How does a binder grip a surface where charged and greasy side chains lie close together? Covering the hydrophobic ones is favorable, but any charge buried along with them loses its water and needs a new partner. That is the problem posed by this site, a patch of helices and loops on reactive intermediate/imine deaminase from Pseudomonas. Every structure and outcome here is a prediction, with no measured affinity behind it.

The target sequence: MAGNQTGAIQLISTANAAAPGGHYAQAVVHQGVLYVSGQLPIRADGVHSADQSFEVQAAIALDNLVAILGAAGRSTRDLLKVTVYVAGIEHWPAFDQIYARYLGEHRPARAVVPVPALHHGYLIEIEAMALATG

The starting binder, a nanobody: QVQLVESGGGLVQVGGSLRLSCVVSGSKENLLGMGWYRQAPGKRREMVADILFGLIIIYAGSVKGRFTISRDNAKKTSYLQMNNVKPEDTGVYYCRLTVDEQYWGQGTQVTVSS

A model of the two together, with the target as the first chain:
């Protein structure tokens, strides 16, 4: 019986964002909502950026988010909720400026949460929810 | 509506130079990020140079010091100046524009001959 791909949960995958580093999908869709897994600043070609500035890391993480939204037929205008984890509250002002450039006029719900550490010594990780195409 | 057209590819000798151009048409008001990527035969597409959120320029390690990305906002054009090219620079070069979505050009072939 080959019905697993048409079940209640659709998986989203794109070569234009970092491949999953573990047992998770880049994103899933269920009941009109896209759930995007936490994006670390790893480039789609697998190159790590943990030695780069916070600004570079934030941009790479956001680029991954935009690519995954695109794979689901969506854009940043479809974001509902964005949760951002930063390794150091001192990064909040730089993040806010960069984030605003990506979002333009759109203002989804948001939390920016300082954490003690992130995988591979990264300074930022971003997860999100968005509208999805049914 | 948004279209990216690369040009300037072709055959170039090892150690030579080539300038690629990417013209954006039908674009929105702001150009957030322009970048150049390449794909060699049998390899994944990789970043070559990127202008992150319109401000920060980064390069792949393999091209740093040899390639320069720039843009002309009035012409909505990005440039990739390729100097001192090597055989490993052979591939299809794509420009990418990131605004609220990612847009890609169709690519232009660069072939480095010895």
């Amino acid at each position: 019986m080959a019905g697993n791909q048409t079940g209640a949960i659709q998986l989203i995958s794109t070569a234009n964002a970092a491949a999953p580093g573990g047992h998770y999908a880049q994103a899933v869709v269920h009941q009109g909502v896209l759930y995007v897994s936490g994006q670390l600043p790893i480039r789609a070609d697998g190159v790590h950026s943990a030695d780069q500035s916070f600004e570079v890391q934030a941009a790479i993480a956001l680029d991954n988010l935009v690519a995954i939204l695109g794979a689901a037929g969506r854009s940043t205008r479809d974001l509902l909720k964005v949760t951002v984890y930063v390794a150091g509250i001192e990064h909040w002002p730089a993040f806010d400026q960069i984030y605003a450039r990506y979002l333009g006029e759109h203002r989804p719900a948001r939390a920016v949460v300082p954490v003690p550490a992130l995988h591979h010594g990264y300074l930022i990780e971003i997860e999100a929810m968005a509208l999805a195409t049914g | 509506q948004v279209q990216l057209v690369e040009s300037g590819g072709g055959l170039v000798q090892v150690g030579g130079s080539l300038r690629l151009s990417c013209v954006v048409s039908g674009s929105k008001e702001n150009l957030l990020g322009m970048g150049w990527y390449r794909q060699a035969p049998g390899k994944r597409r990789e970043m070559v140079a990127d202008i992150l959120f319109g401000l920060i320029i980064i390069y792949a390690g393999s091209v740093k010091g040899r390639f320069t990305i720039s843009r002309d906002n009035a012409k909505k054009t990005s440039y990739l100046q390729m100097n001192n090219v090597k055989p490993e620079d052979t591939g299809v070069y794509y420009c990418r524009l990131t605004v609220d979505e990612q847009y890609w050009g169709q690519g232009t072939q660069v072939t480095v001959s010895s």

Numbering runs sequentially along each chain, without an antibody scheme. At the start, the binder's CDR2 lies against target E55, V56, A59, I98 and R101, while its CDR3 reaches D63, A67 and the stretch from S75 to R77. Each mutant is built on and compared with the reference, the best design so far.

Before V99G with D100P goes on the order sheet, is the pair expected to hurt binding? No, it is predicted to help, and becomes the reference. In CDR3, V99 has no steady contact, whereas glycine grazes target V66, T76 and Y102. Proline keeps the backbone hydrogen bond to target T76 but gives up the aspartate's contact with S75 and salt bridge to R77. Binder T98 and Q102 gain hydrogen bonds to target D63, and W104 meets target N16. Flexible glycine beside rigid proline may seat the loop better, though neither can be credited alone.

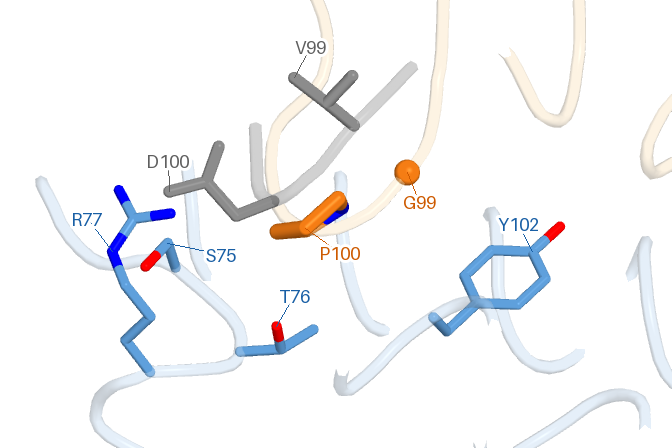
D100P and V99G near target S75, T76, R77 and Y102, with old side chains gray, new ones orange and target residues blue. Each close-up shows one of several predicted models, with close polar atoms joined by dashes; a bond that most other predictions lack is treated as absent in the text.

How should the I58E mutant rank against the reference? About level in predicted binding, so it is not kept. Both side chains rest against target V56, suggesting that glutamate's carbon stem can stand in for isoleucine at this CDR2 position.

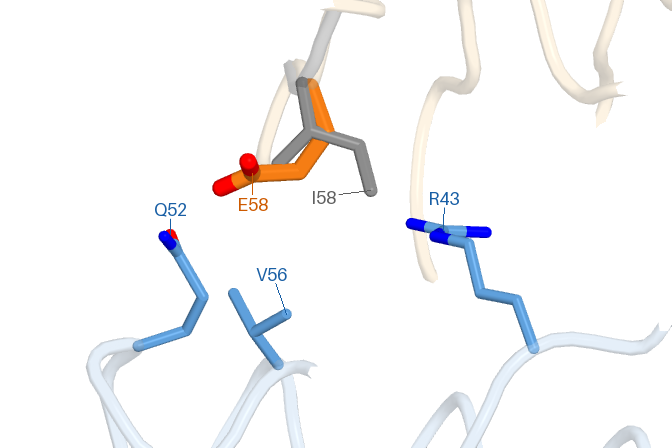
I58E with target R43, Q52 and V56.

Is binding worse or better with F53M and G99V? Worse, by prediction. In CDR2, methionine keeps phenylalanine's contact with target I98 and backbone hydrogen bond to R101, but loses E55 and A59. Valine again finds no steady partner, and although binder T98 now touches target V66, the hydrogen bonds from T98 and Q102 to target D63 disappear. Either change could be responsible.

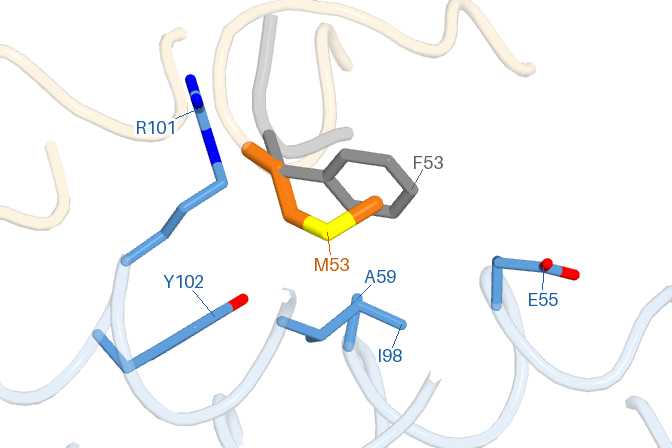
F53M with target E55, A59, I98, R101 and Y102.

Does Q102L make the binder stick better? No, modelled binding is worse. The CDR3 glutamine hydrogen-bonds to the backbone of target D63 and lies against V66 and A67. Leucine touches N16 and A67 but cannot make that bond, and binder T98 loses its own bond to D63. A purely hydrophobic side chain may sit poorly beside this polar cluster.

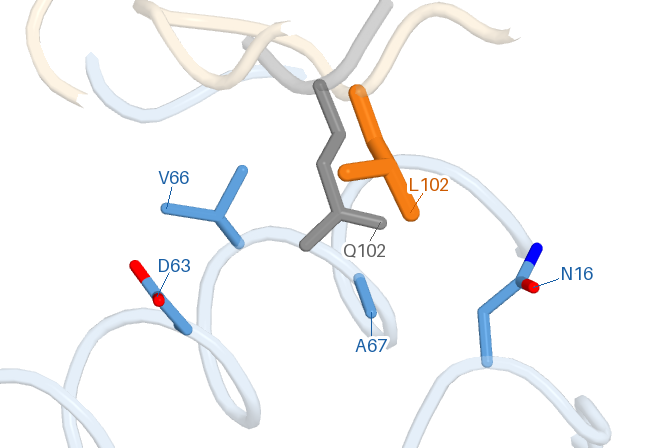
Q102L with target N16, D63, V66 and A67.

What is the best estimate for F53Y: does it strengthen, weaken or preserve binding? It weakens it greatly, by this estimate. The ring leaves target E55, A59 and I98 for Y102, and the residue's backbone bonds to D63 instead of R101. The whole binder shifts, bringing its R96 near the like charge of target R43 and costing the contacts of E46 and M47 with target D45. The added hydroxyl probably does not fit where the phenyl ring sits.

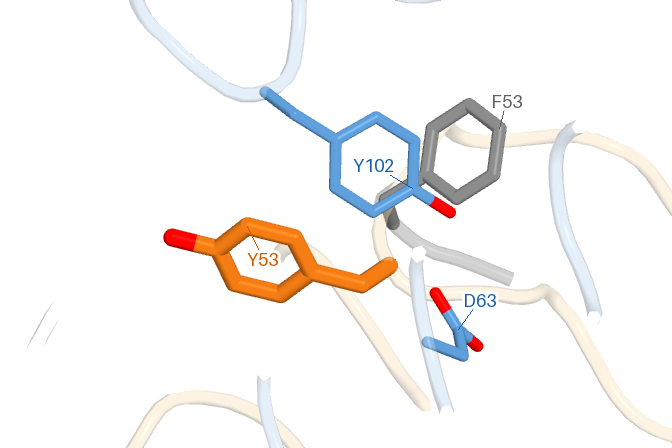
F53Y with target D63 and Y102, the old binder laid onto the new pose.

Does the mutant with L32V and G99I bind more tightly than the reference? No, less tightly in the model. Binder L32, in CDR1, leans on target R101 and Y102, and the shorter valine holds neither. Isoleucine at 99 does reach Y102, but the two CDR3 hydrogen bonds to target D63 vanish, as they do with valine there. Lost reach and a disturbed loop may both contribute.

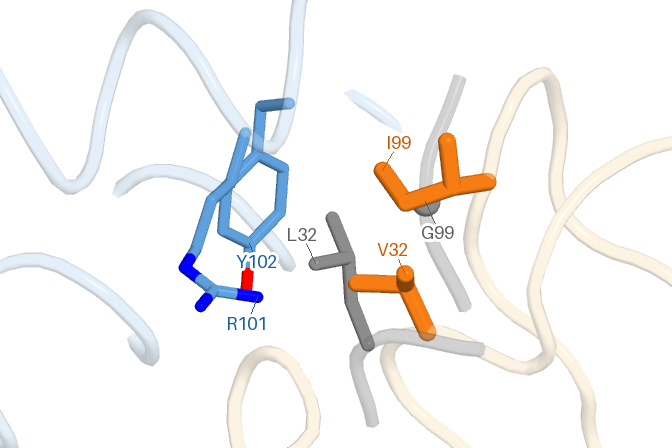
G99I and L32V with target R101 and Y102.

Is E101A expected to hurt binding? No, it is predicted to help, and is carried forward. The CDR3 glutamate lies against target S75 without a salt bridge, while alanine only brushes V66 and S75. Binder Q102 even loses its hydrogen bond to target D63, so that bond is dispensable and the contacts do not explain the gain. Removing an unpaired charge may lower the cost of shedding water.

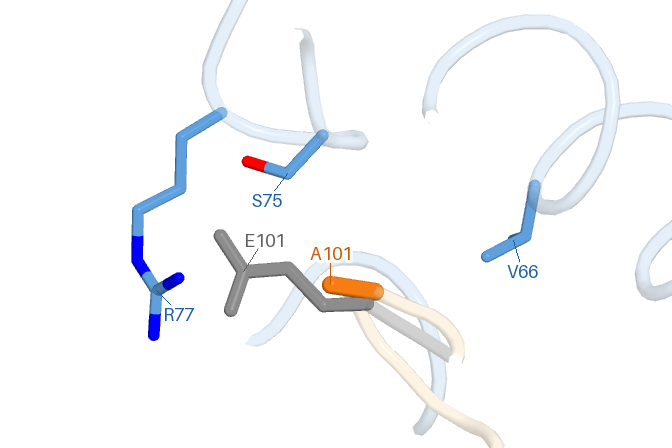
E101A with target V66, S75 and R77.

Where should T98I rank against the reference? Far below it in predicted binding. The binder's threonine both touches and hydrogen-bonds to target D63. Isoleucine adds contact with V66 and Y102, but puts a larger, greasy group against the carboxylate. Crowding a charge while offering it no partner plausibly outweighs the extra packing.

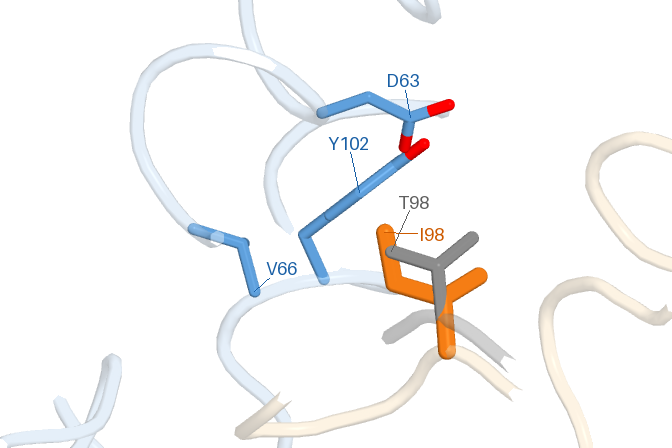
T98I with target D63, V66 and Y102.

Is binding worse or better with G99N and P100Y? Neither, as computed, and the reference stands. Asparagine grazes target V66 and Y102 much as glycine does. Tyrosine keeps proline's backbone bond to T76, adds another and lies against S75 and R77. Binder T98, however, loses its hold on target D63, so gains and losses may cancel.

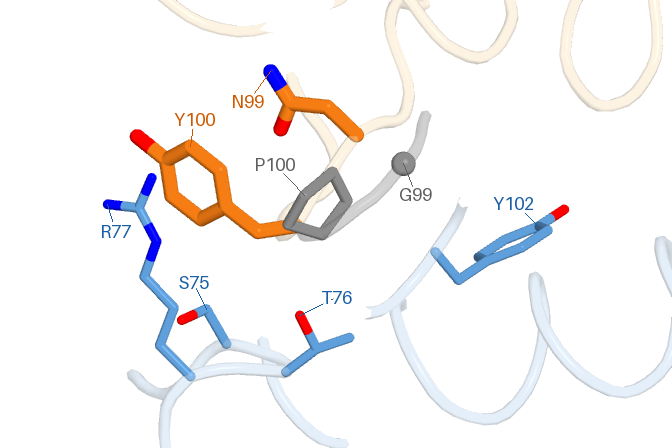
P100Y and G99N with target S75, T76, R77 and Y102.

Does R96N make the binder stick better? No, predicted binding is far worse. This CDR3 arginine forms a salt bridge with target D63, and with the short, neutral asparagine no reliable binding arrangement emerges. The charge pair appears to anchor the interface.

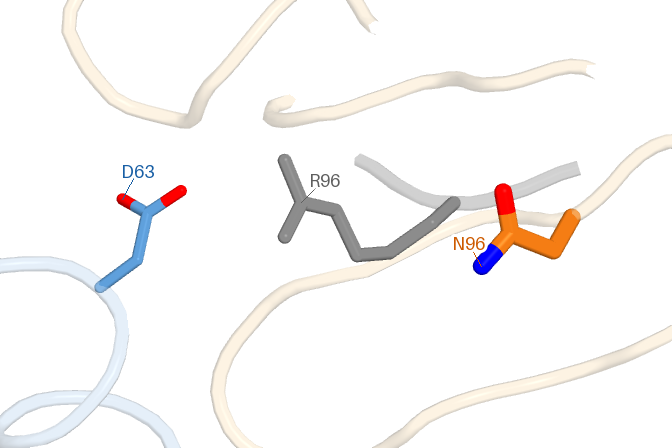
R96N with target D63.

Do G54S and R96Y together strengthen, weaken or preserve binding? They weaken it sharply, by this estimate. Binder G54 only skims target R101, while tyrosine at 96 cannot form the salt bridge to D63. Again the binder cannot be placed with confidence. Losing the arginine may be enough, leaving the serine's effect unknown.

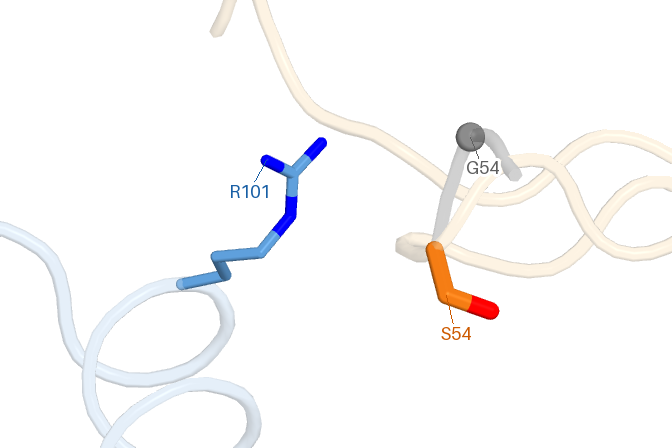
G54S with target R101, the mutant laid onto the earlier design's pose.

Does the mutant with F53A and I58E bind more tightly than the reference? Yes, more tightly by prediction, and both changes are kept. Alanine gives up the ring's contacts with target E55, A59 and I98, keeps the backbone bond to R101 and touches Y102. Position 58 moves from grazing target R43 to resting on V56. Binder D50 gains a salt bridge to target R43, L52 reaches I60, and L55 meets R101. A small residue may let CDR2 settle closer. I58E alone is neutral in an earlier reference, which points toward the alanine without proving it.

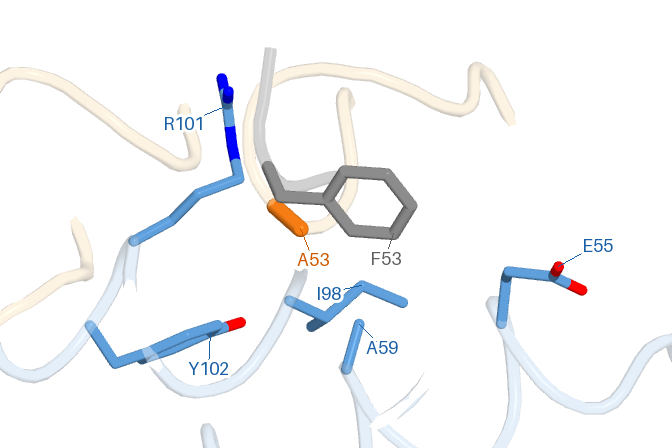
F53A with target E55, A59, I98, R101 and Y102.

Before ordering G99R, should we expect it to hurt binding? Yes, modelled binding suffers badly. Where glycine makes only light contact, arginine lies against target Y102 and hydrogen-bonds to the backbone of R101 and Y102. Across the interface, binder R44 loses target D45. The new bonds do not explain the drop; fitting in so long a charged side chain may strain the binder's placement.

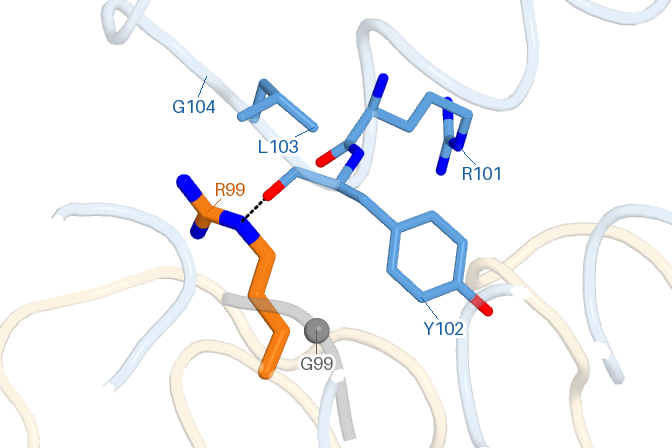
G99R with target R101, Y102, L103 and G104.

How should Q102F rank against the reference? Below it, as computed. Glutamine here touches target A67, and the ring extends this to D63 and V66. Yet binder M47 loses target R43 and D45, and the salt bridge from D50 to target R43 breaks. The bulky hydrophobic group may tip the binder away from that loop.

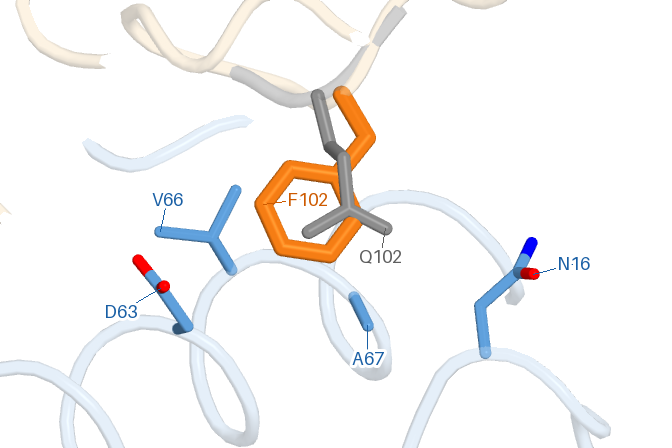
Q102F with target N16, D63, V66 and A67.

Is binding worse or better with L55V and G99R? Much worse, by prediction. Valine touches target R101 as leucine does, and arginine again replaces glycine's light contacts with bonds to the backbone of R101 and Y102. Binder R44 loses target D45, L52 loses V56, and A53 loses its bond to R101. Since G99R alone does comparable harm, little can be concluded about the valine.

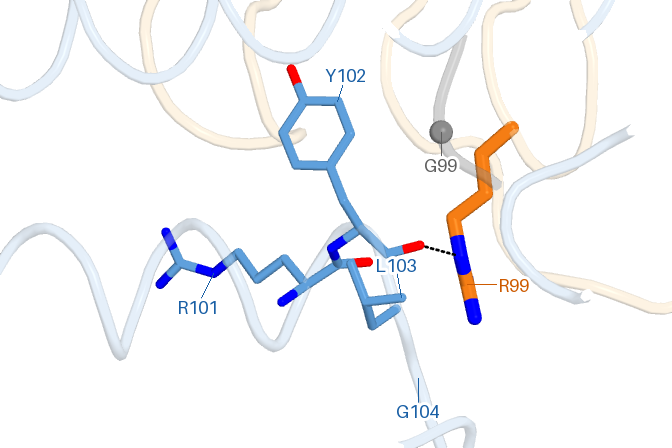
G99R with target R101, Y102, L103 and G104.

The best design carries F53A, I58E, V99G, D100P and E101A. It is predicted to bind far better than the starting nanobody, with a confidently modelled interface.

Its sequence: QVQLVESGGGLVQVGGSLRLSCVVSGSKENLLGMGWYRQAPGKRREMVADILAGLIIEYAGSVKGRFTISRDNAKKTSYLQMNNVKPEDTGVYYCRLTGPAQYWGQGTQVTVSS

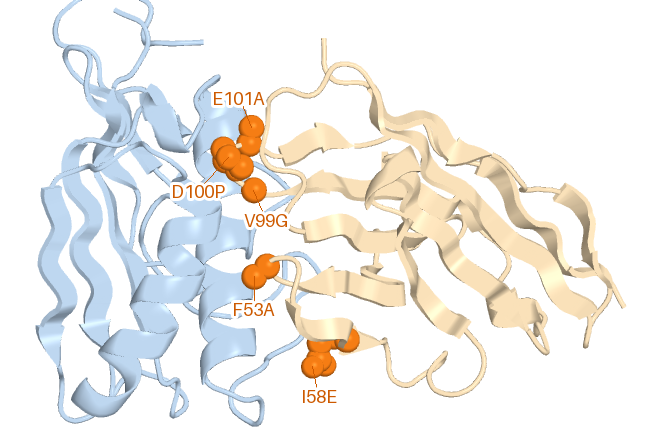
The final complex, with the target pale blue, the binder pale orange and side chains that differ from the start as orange spheres.

The predictions favor a binder that meets target D63 with arginine at 96 and a small hydrogen-bonding threonine at 98. They favor glycine at 99, a backbone at 100 that bonds to target T76, alanine over glutamate at 101, and glutamine over leucine or phenylalanine at 102. In the best model, binder L52 covers target V56, A59 and I60, with a small residue beside it at 53, while L32 and L55 lean on target R101. Binder M47 and D50 hold the target's R43 to D45 loop, and E29 pairs with target R77. The changes to avoid are removing R96, putting tyrosine at 53 or arginine at 99, and pressing hydrophobic bulk against target D63, even when doing so adds contacts.